How does a small helical protein hold on to a greasy patch bordered by charges? That is the problem at this site on ATP synthase subunit delta from a Flavobacteriales bacterium, where leucines, isoleucines and valines lie among glutamates and lysines.

Here is the target: MRNTRATLRYAKSLLELAKEQSSLDDCKSDMAAVVAICQESRELTLLLKSPVVKTDKKLLIINEIFSSFSPLALAFINLITKKKREALLLDIAERFLLLYKIDKGIESATLTTAVALDDDTRAQVLDFIKQQGVSQVDLTEQVDESLIGGAILRLGDKQLDASVARQIKDLKQSFNKNLYIKDF

And here is the starting minibinder, which meets it with two helices: MNEMEREFTRLLNTIEKLIDYFKRLAEKYGDPRYERIVKILEKLLVEVKKEFIAYKVEQKLKQ

None of these binders has been made or tested; the structures and binding effects are all predictions. Each design modifies the running best and is compared with it.

## Design 1

We begin with Phe8Tyr/Leu44Phe. The binder's Phe8, on helix 1, touches target Val52, and its Leu44, on helix 2, touches target Val53 and Lys57. The pair is expected to raise affinity, and both substitutions carry forward. Phe44 adds target Ile61, while Tyr8 has no lasting contact and binder Arg33 leaves target Glu64. The ring's longer reach may explain the gain, though neither change is isolated.

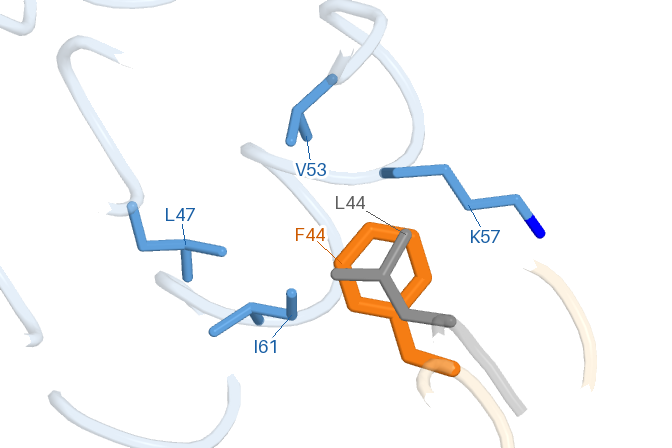
Leu44Phe beside target Val53, Lys57 and Ile61, with the old side chain gray, the new one orange and target residues blue. Only one of the repeated predictions is pictured each time, with dashes for its possible hydrogen bonds; a bond that most other predictions lack is treated as absent in the text.

## Design 2

Next comes Phe22Asn/Arg36Lys. Binder Phe22, on helix 1, rests on target Ile65, and binder Arg36, on helix 2, forms a salt bridge with target Glu64. This variant's predicted grip is far looser. It cannot be placed reliably on the target, so we have no contacts to read; losing hydrophobic cover over Ile65 is one plausible cause.

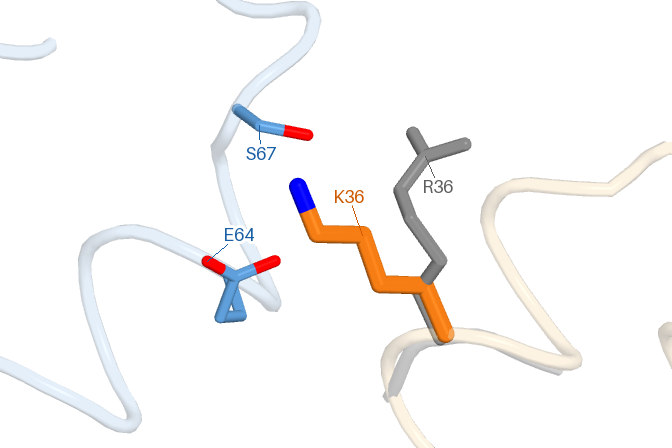
Arg36Lys with target Glu64 and Ser67.

## Design 3

Leu11Lys/Phe22Trp changes two helix 1 residues: Leu11, against target Val52 and Val53, and Phe22, against target Ile65. Together they make modelled binding far weaker, and no dependable arrangement emerges. A charge may be unwelcome between the valines, or tryptophan may be too bulky.

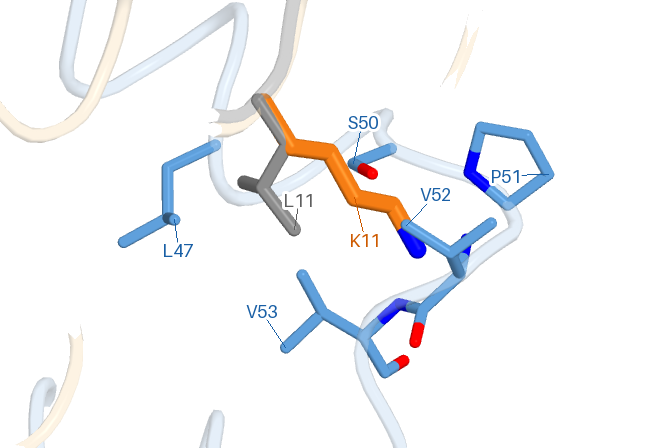
Leu11Lys laid onto the earlier design's pose, near target Pro51, Val52 and Val53.

## Design 4

Now take Lys17Asn/Phe44Leu. Binder Lys17, on helix 1, lies against target Glu43, while binder Phe44 spans target Val53, Lys57 and Ile61. Afterward, the binder is predicted to bind far more loosely. Asn17 hydrogen-bonds to Glu43, but the restored leucine reaches only Lys57. Lost hydrophobic packing may contribute, as may removing a positive charge beside a glutamate.

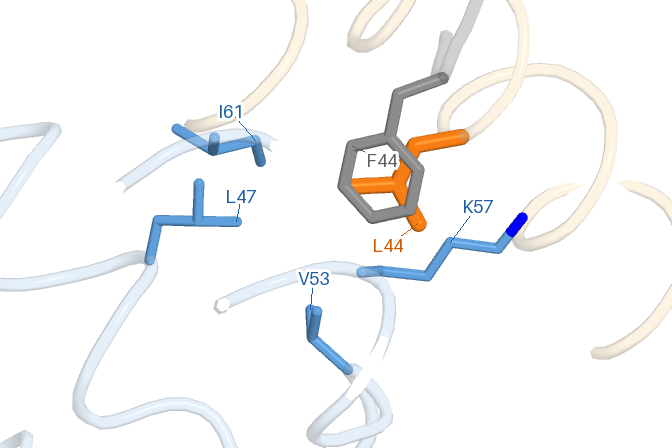
Phe44Leu with target Val53, Lys57 and Ile61.

## Design 5

Phe44Tyr/Glu47Asn alters that same ring over target Val53, Lys57 and Ile61, along with the helix 2 glutamate that pairs with Lys57. Swapping these in is predicted to leave a weaker binder. Tyr44 keeps the ring's partners, while Asn47 holds nothing consistently. The salt bridge is the visible loss, but that does not establish it as the cause.

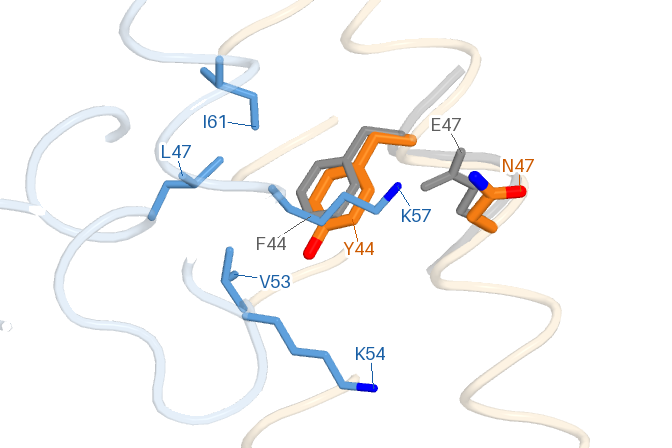
Phe44Tyr/Glu47Asn near target Val53, Lys54, Lys57 and Ile61.

## Design 6

Leu25Lys replaces a helix 1 residue that has no regular partner on the target. Predicted affinity is improved, and Lys25 joins the running best. It forms a salt bridge with target Glu40. Presumably the long, positive side chain can use an acidic edge to which leucine offers nothing.

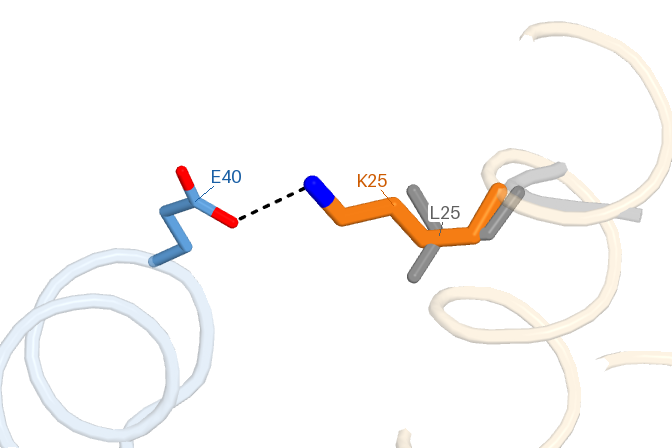
Leu25Lys with target Glu40.

## Design 7

With Phe44Trp/Glu47Gln we return to the ring on target Val53, Lys57 and Ile61, and to the salt bridge with Lys57. These substitutions are expected to lower affinity sharply. Trp44 adds target Leu47, as does binder Leu18, but Gln47 only grazes Lys57, and binder Ile40 loses target Leu60. The larger ring may disturb the surrounding fit, though we cannot separate its effect from the glutamine's.

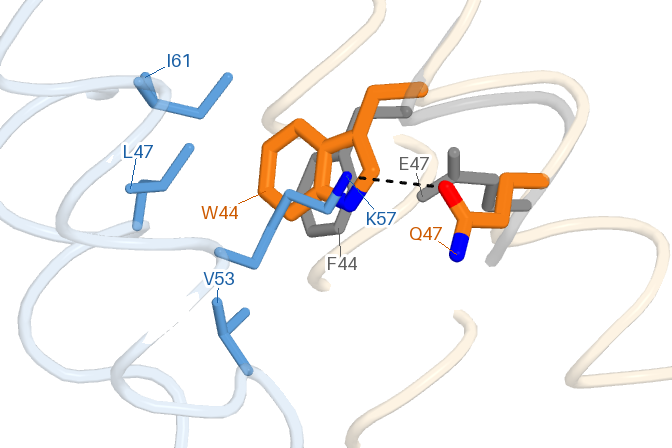
Phe44Trp/Glu47Gln among target Leu47, Val53, Lys57 and Ile61.

## Design 8

Consider Ile40Leu/Glu47Lys, both on helix 2. The binder's Ile40 touches target Leu60 and Glu64, and its Glu47 pairs with target Lys57. The computed grip is about as tight as before, so the running best stands. Leu40 trades Leu60 for target Ile61, and Lys47 finds no stable partner. Either the salt bridge is dispensable or the leucine offsets its loss.

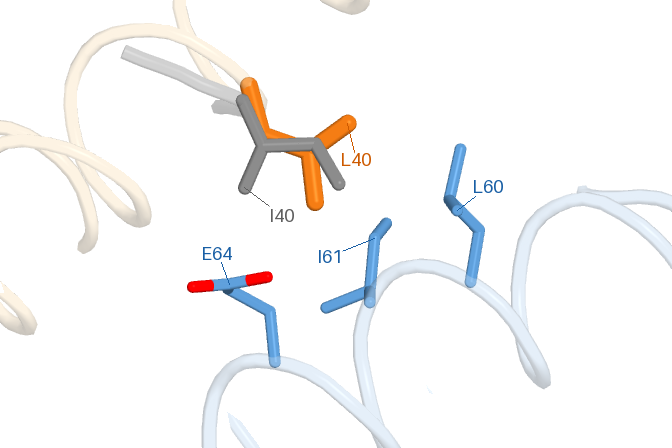
Ile40Leu with target Leu60, Ile61 and Glu64.

## Design 9

Ile40Phe/Leu61Ala changes the isoleucine on target Leu60 and Glu64, plus a leucine late in helix 2 with no lasting target contact. The pair makes predicted binding stronger, and both are kept. Phe40 covers target Leu60, Ile61 and Glu64, although binder Leu41 gives up Ile61. Ala61 stays out of the interface, so broader packing is a plausible explanation, but the two changes remain confounded.

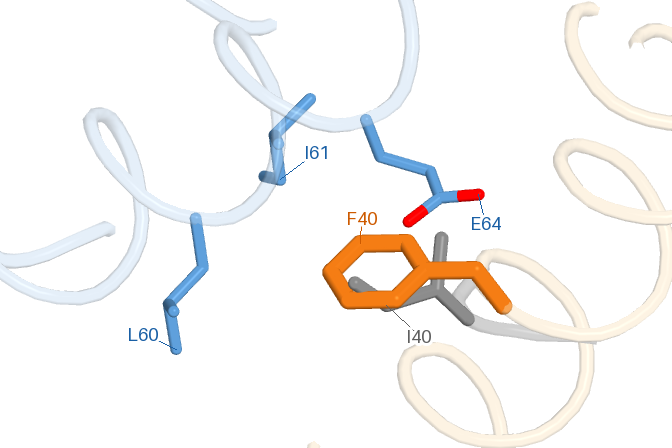
Ile40Phe beside target Leu60, Ile61 and Glu64.

## Design 10

Leu18Glu concerns the middle of helix 1, where the leucine lies on target Glu43 and Leu44. After this substitution, the binder is expected to bind more loosely. Glu18 keeps both contacts and even hydrogen-bonds to target Ser41, but it brings a negative charge close to Glu43. Repulsion and the cost of shedding water probably outweigh the new bond.

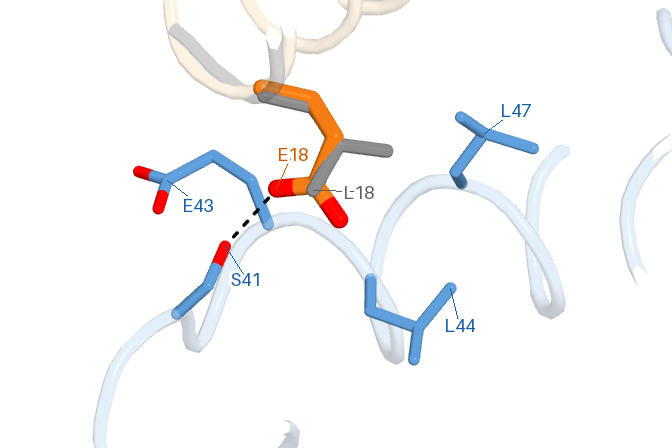
Leu18Glu among target Ser41, Glu43, Leu44 and Leu47.

## Design 11

Next is Tyr8Phe/Leu11Tyr. In the running best, binder Tyr8 now touches target Val52, and binder Leu11 touches target Val52 and Val53. The swap is predicted to leave a much weaker binder. Phe8 loses its contact, while Tyr11 adds target Leu47 and the binder's Met4 and Glu7 reach Val52. Elsewhere, binder Thr14, Phe44 and Glu47 lose target Leu46, Val53 and Lys57, respectively. This suggests that a bulky residue at the loop shifts both helices.

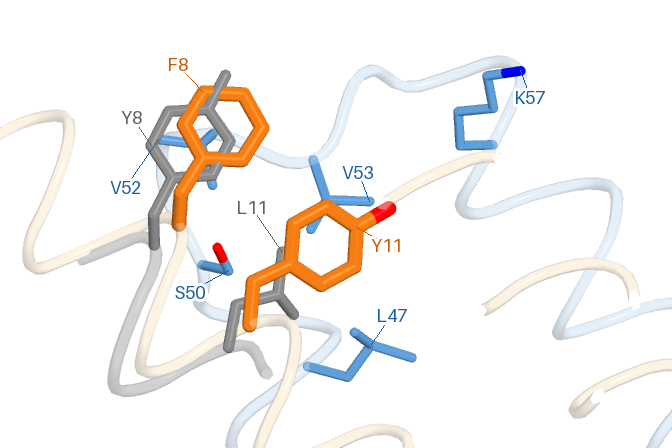
Tyr8Phe/Leu11Tyr near target Leu47, Val52 and Val53.

## Design 12

Phe22Asp/Arg33His replaces the ring on target Ile65 and the helix 2 arginine that hydrogen-bonds to target Ser68. Predicted affinity is compromised. His33 bonds to the backbone of Ile65 instead, Asp22 has no steady partner, and binder Leu18 leaves target Leu44. Lost hydrophobic packing is a reasonable suspect, though the histidine may share responsibility.

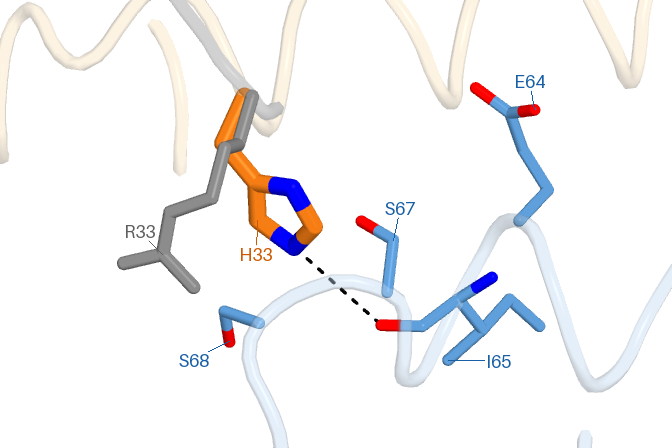
Arg33His with target Glu64, Ile65, Ser67 and Ser68.

## Design 13

In Leu18Tyr/Phe40Gln, the outgoing leucine touches target Glu43 and Leu44, and the outgoing ring covers target Leu60, Ile61 and Glu64. The pair is expected to lower affinity greatly. The modelled complex is too uncertain to assign contacts. Tyrosine might crowd helix 1, and polar glutamine may be a poor match for the target's aliphatic side chains.

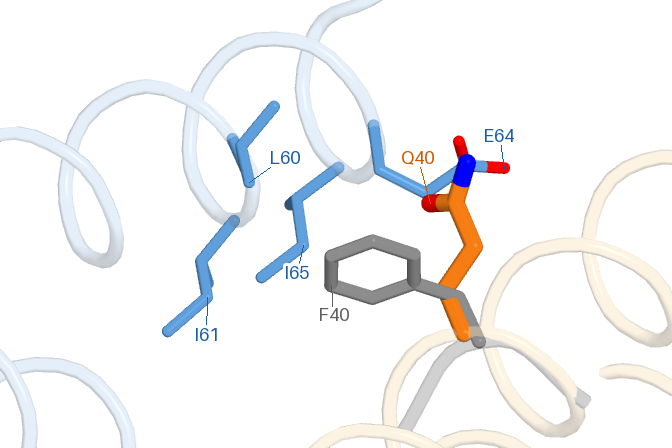
Phe40Gln laid onto the earlier design's pose, near target Leu60, Ile61, Glu64 and Ile65.

## Design 14

Lys17Arg/Tyr21Lys takes us along helix 1. Binder Lys17 touches target Glu43, while binder Tyr21 lies on target Glu40 and Ser41 and hydrogen-bonds to the former. The variant's modelled grip is looser. Arg17 still touches Glu43; Lys21 forms a salt bridge with it, touches Ser41 and bonds to the Glu40 backbone. Binder Arg36 also gains a bond to the backbone of target Glu64. These gains do not explain the result; perhaps the ring's packing is worth more.

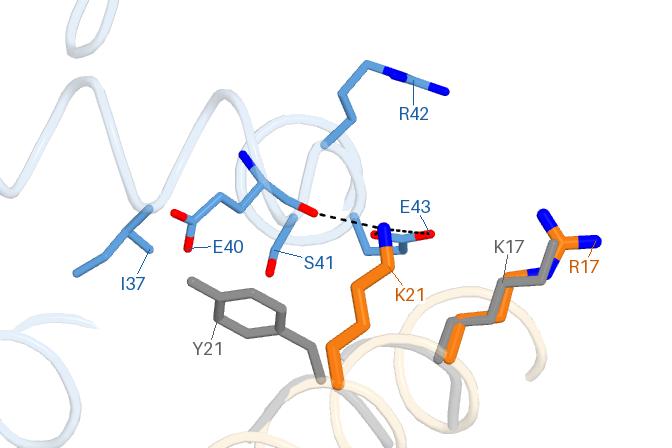
Lys17Arg/Tyr21Lys beside target Glu40, Ser41 and Glu43.

## Design 15

Phe40Met exchanges the ring over target Leu60, Ile61 and Glu64 for a flexible chain. It makes computed binding little different, and Phe40 stays. Met40 keeps Ile61 and Glu64 without Leu60, suggesting that a long hydrophobic side chain serves here even without aromaticity.

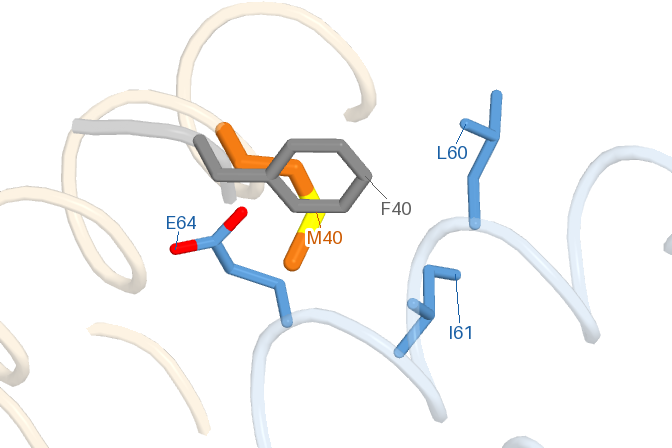
Phe40Met with target Leu60, Ile61 and Glu64.

## Design 16

Phe44Tyr adds a hydroxyl to the ring that now rests on target Val53 and Ile61. The binder is then expected to bind about as before, and Phe44 stays. Tyr44 keeps Ile61 and trades Val53 for target Lys57. This tolerance casts suspicion on Glu47Asn in design 5, although the surrounding binder differs.

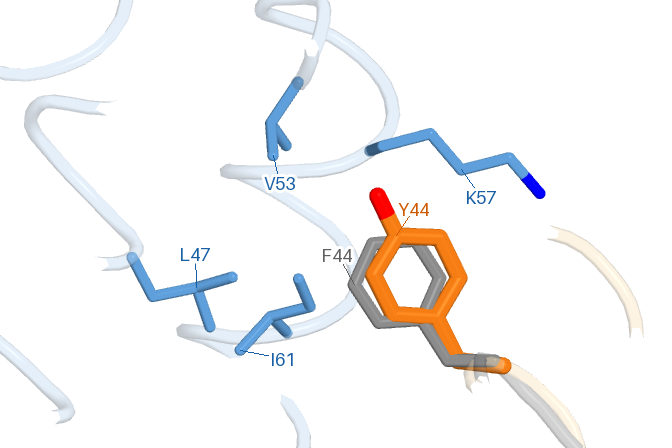
Phe44Tyr near target Val53, Lys57 and Ile61.

## What this target wants

The overall best is design 9, which carries Phe8Tyr/Leu25Lys/Ile40Phe/Leu44Phe/Leu61Ala. It is predicted to bind far more strongly than the start, with a confidently modelled interface.

Its sequence is: MNEMEREYTRLLNTIEKLIDYFKRKAEKYGDPRYERIVKFLEKFLVEVKKEFIAYKVEQKAKQ

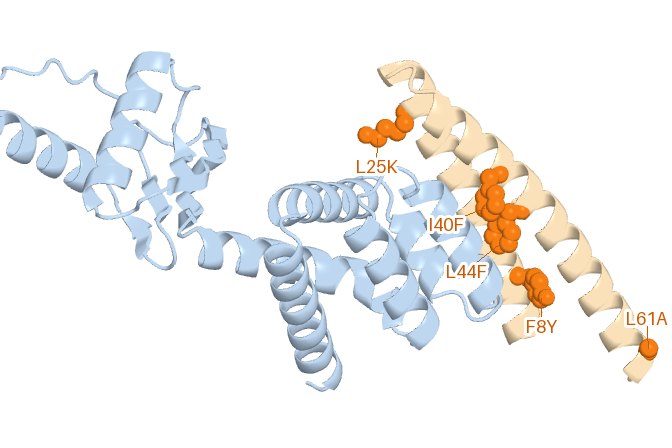
The whole final complex, with the target pale blue, the binder pale orange and side chains that differ from the start as orange spheres.

The predictions favor a hydrophobic center built from both binder helices. On helix 2, that means phenylalanine or methionine at position 40 and phenylalanine or tyrosine at 44, both reaching target Ile61. On helix 1, they favor Leu11 against target Val52 and Val53, Leu18 against target Leu44, and Phe22 against target Ile65.

At the edge, they favor binder Tyr21 and Lys25 facing target Glu40, and the lysine is the one gain traced to a single substitution. Binder Arg33 and Glu47 supply polar contacts to target Ser68 and Lys57, though their importance is less clear.

The predictions argue against an acid at binder position 18. Less directly, since the evidence comes from paired substitutions, they discourage polar replacements at 11, 22 and 40, tyrosine at 11 or 18, and tryptophan at 22 or 44. In these models, an added contact is worth little if it unsettles the packing around it.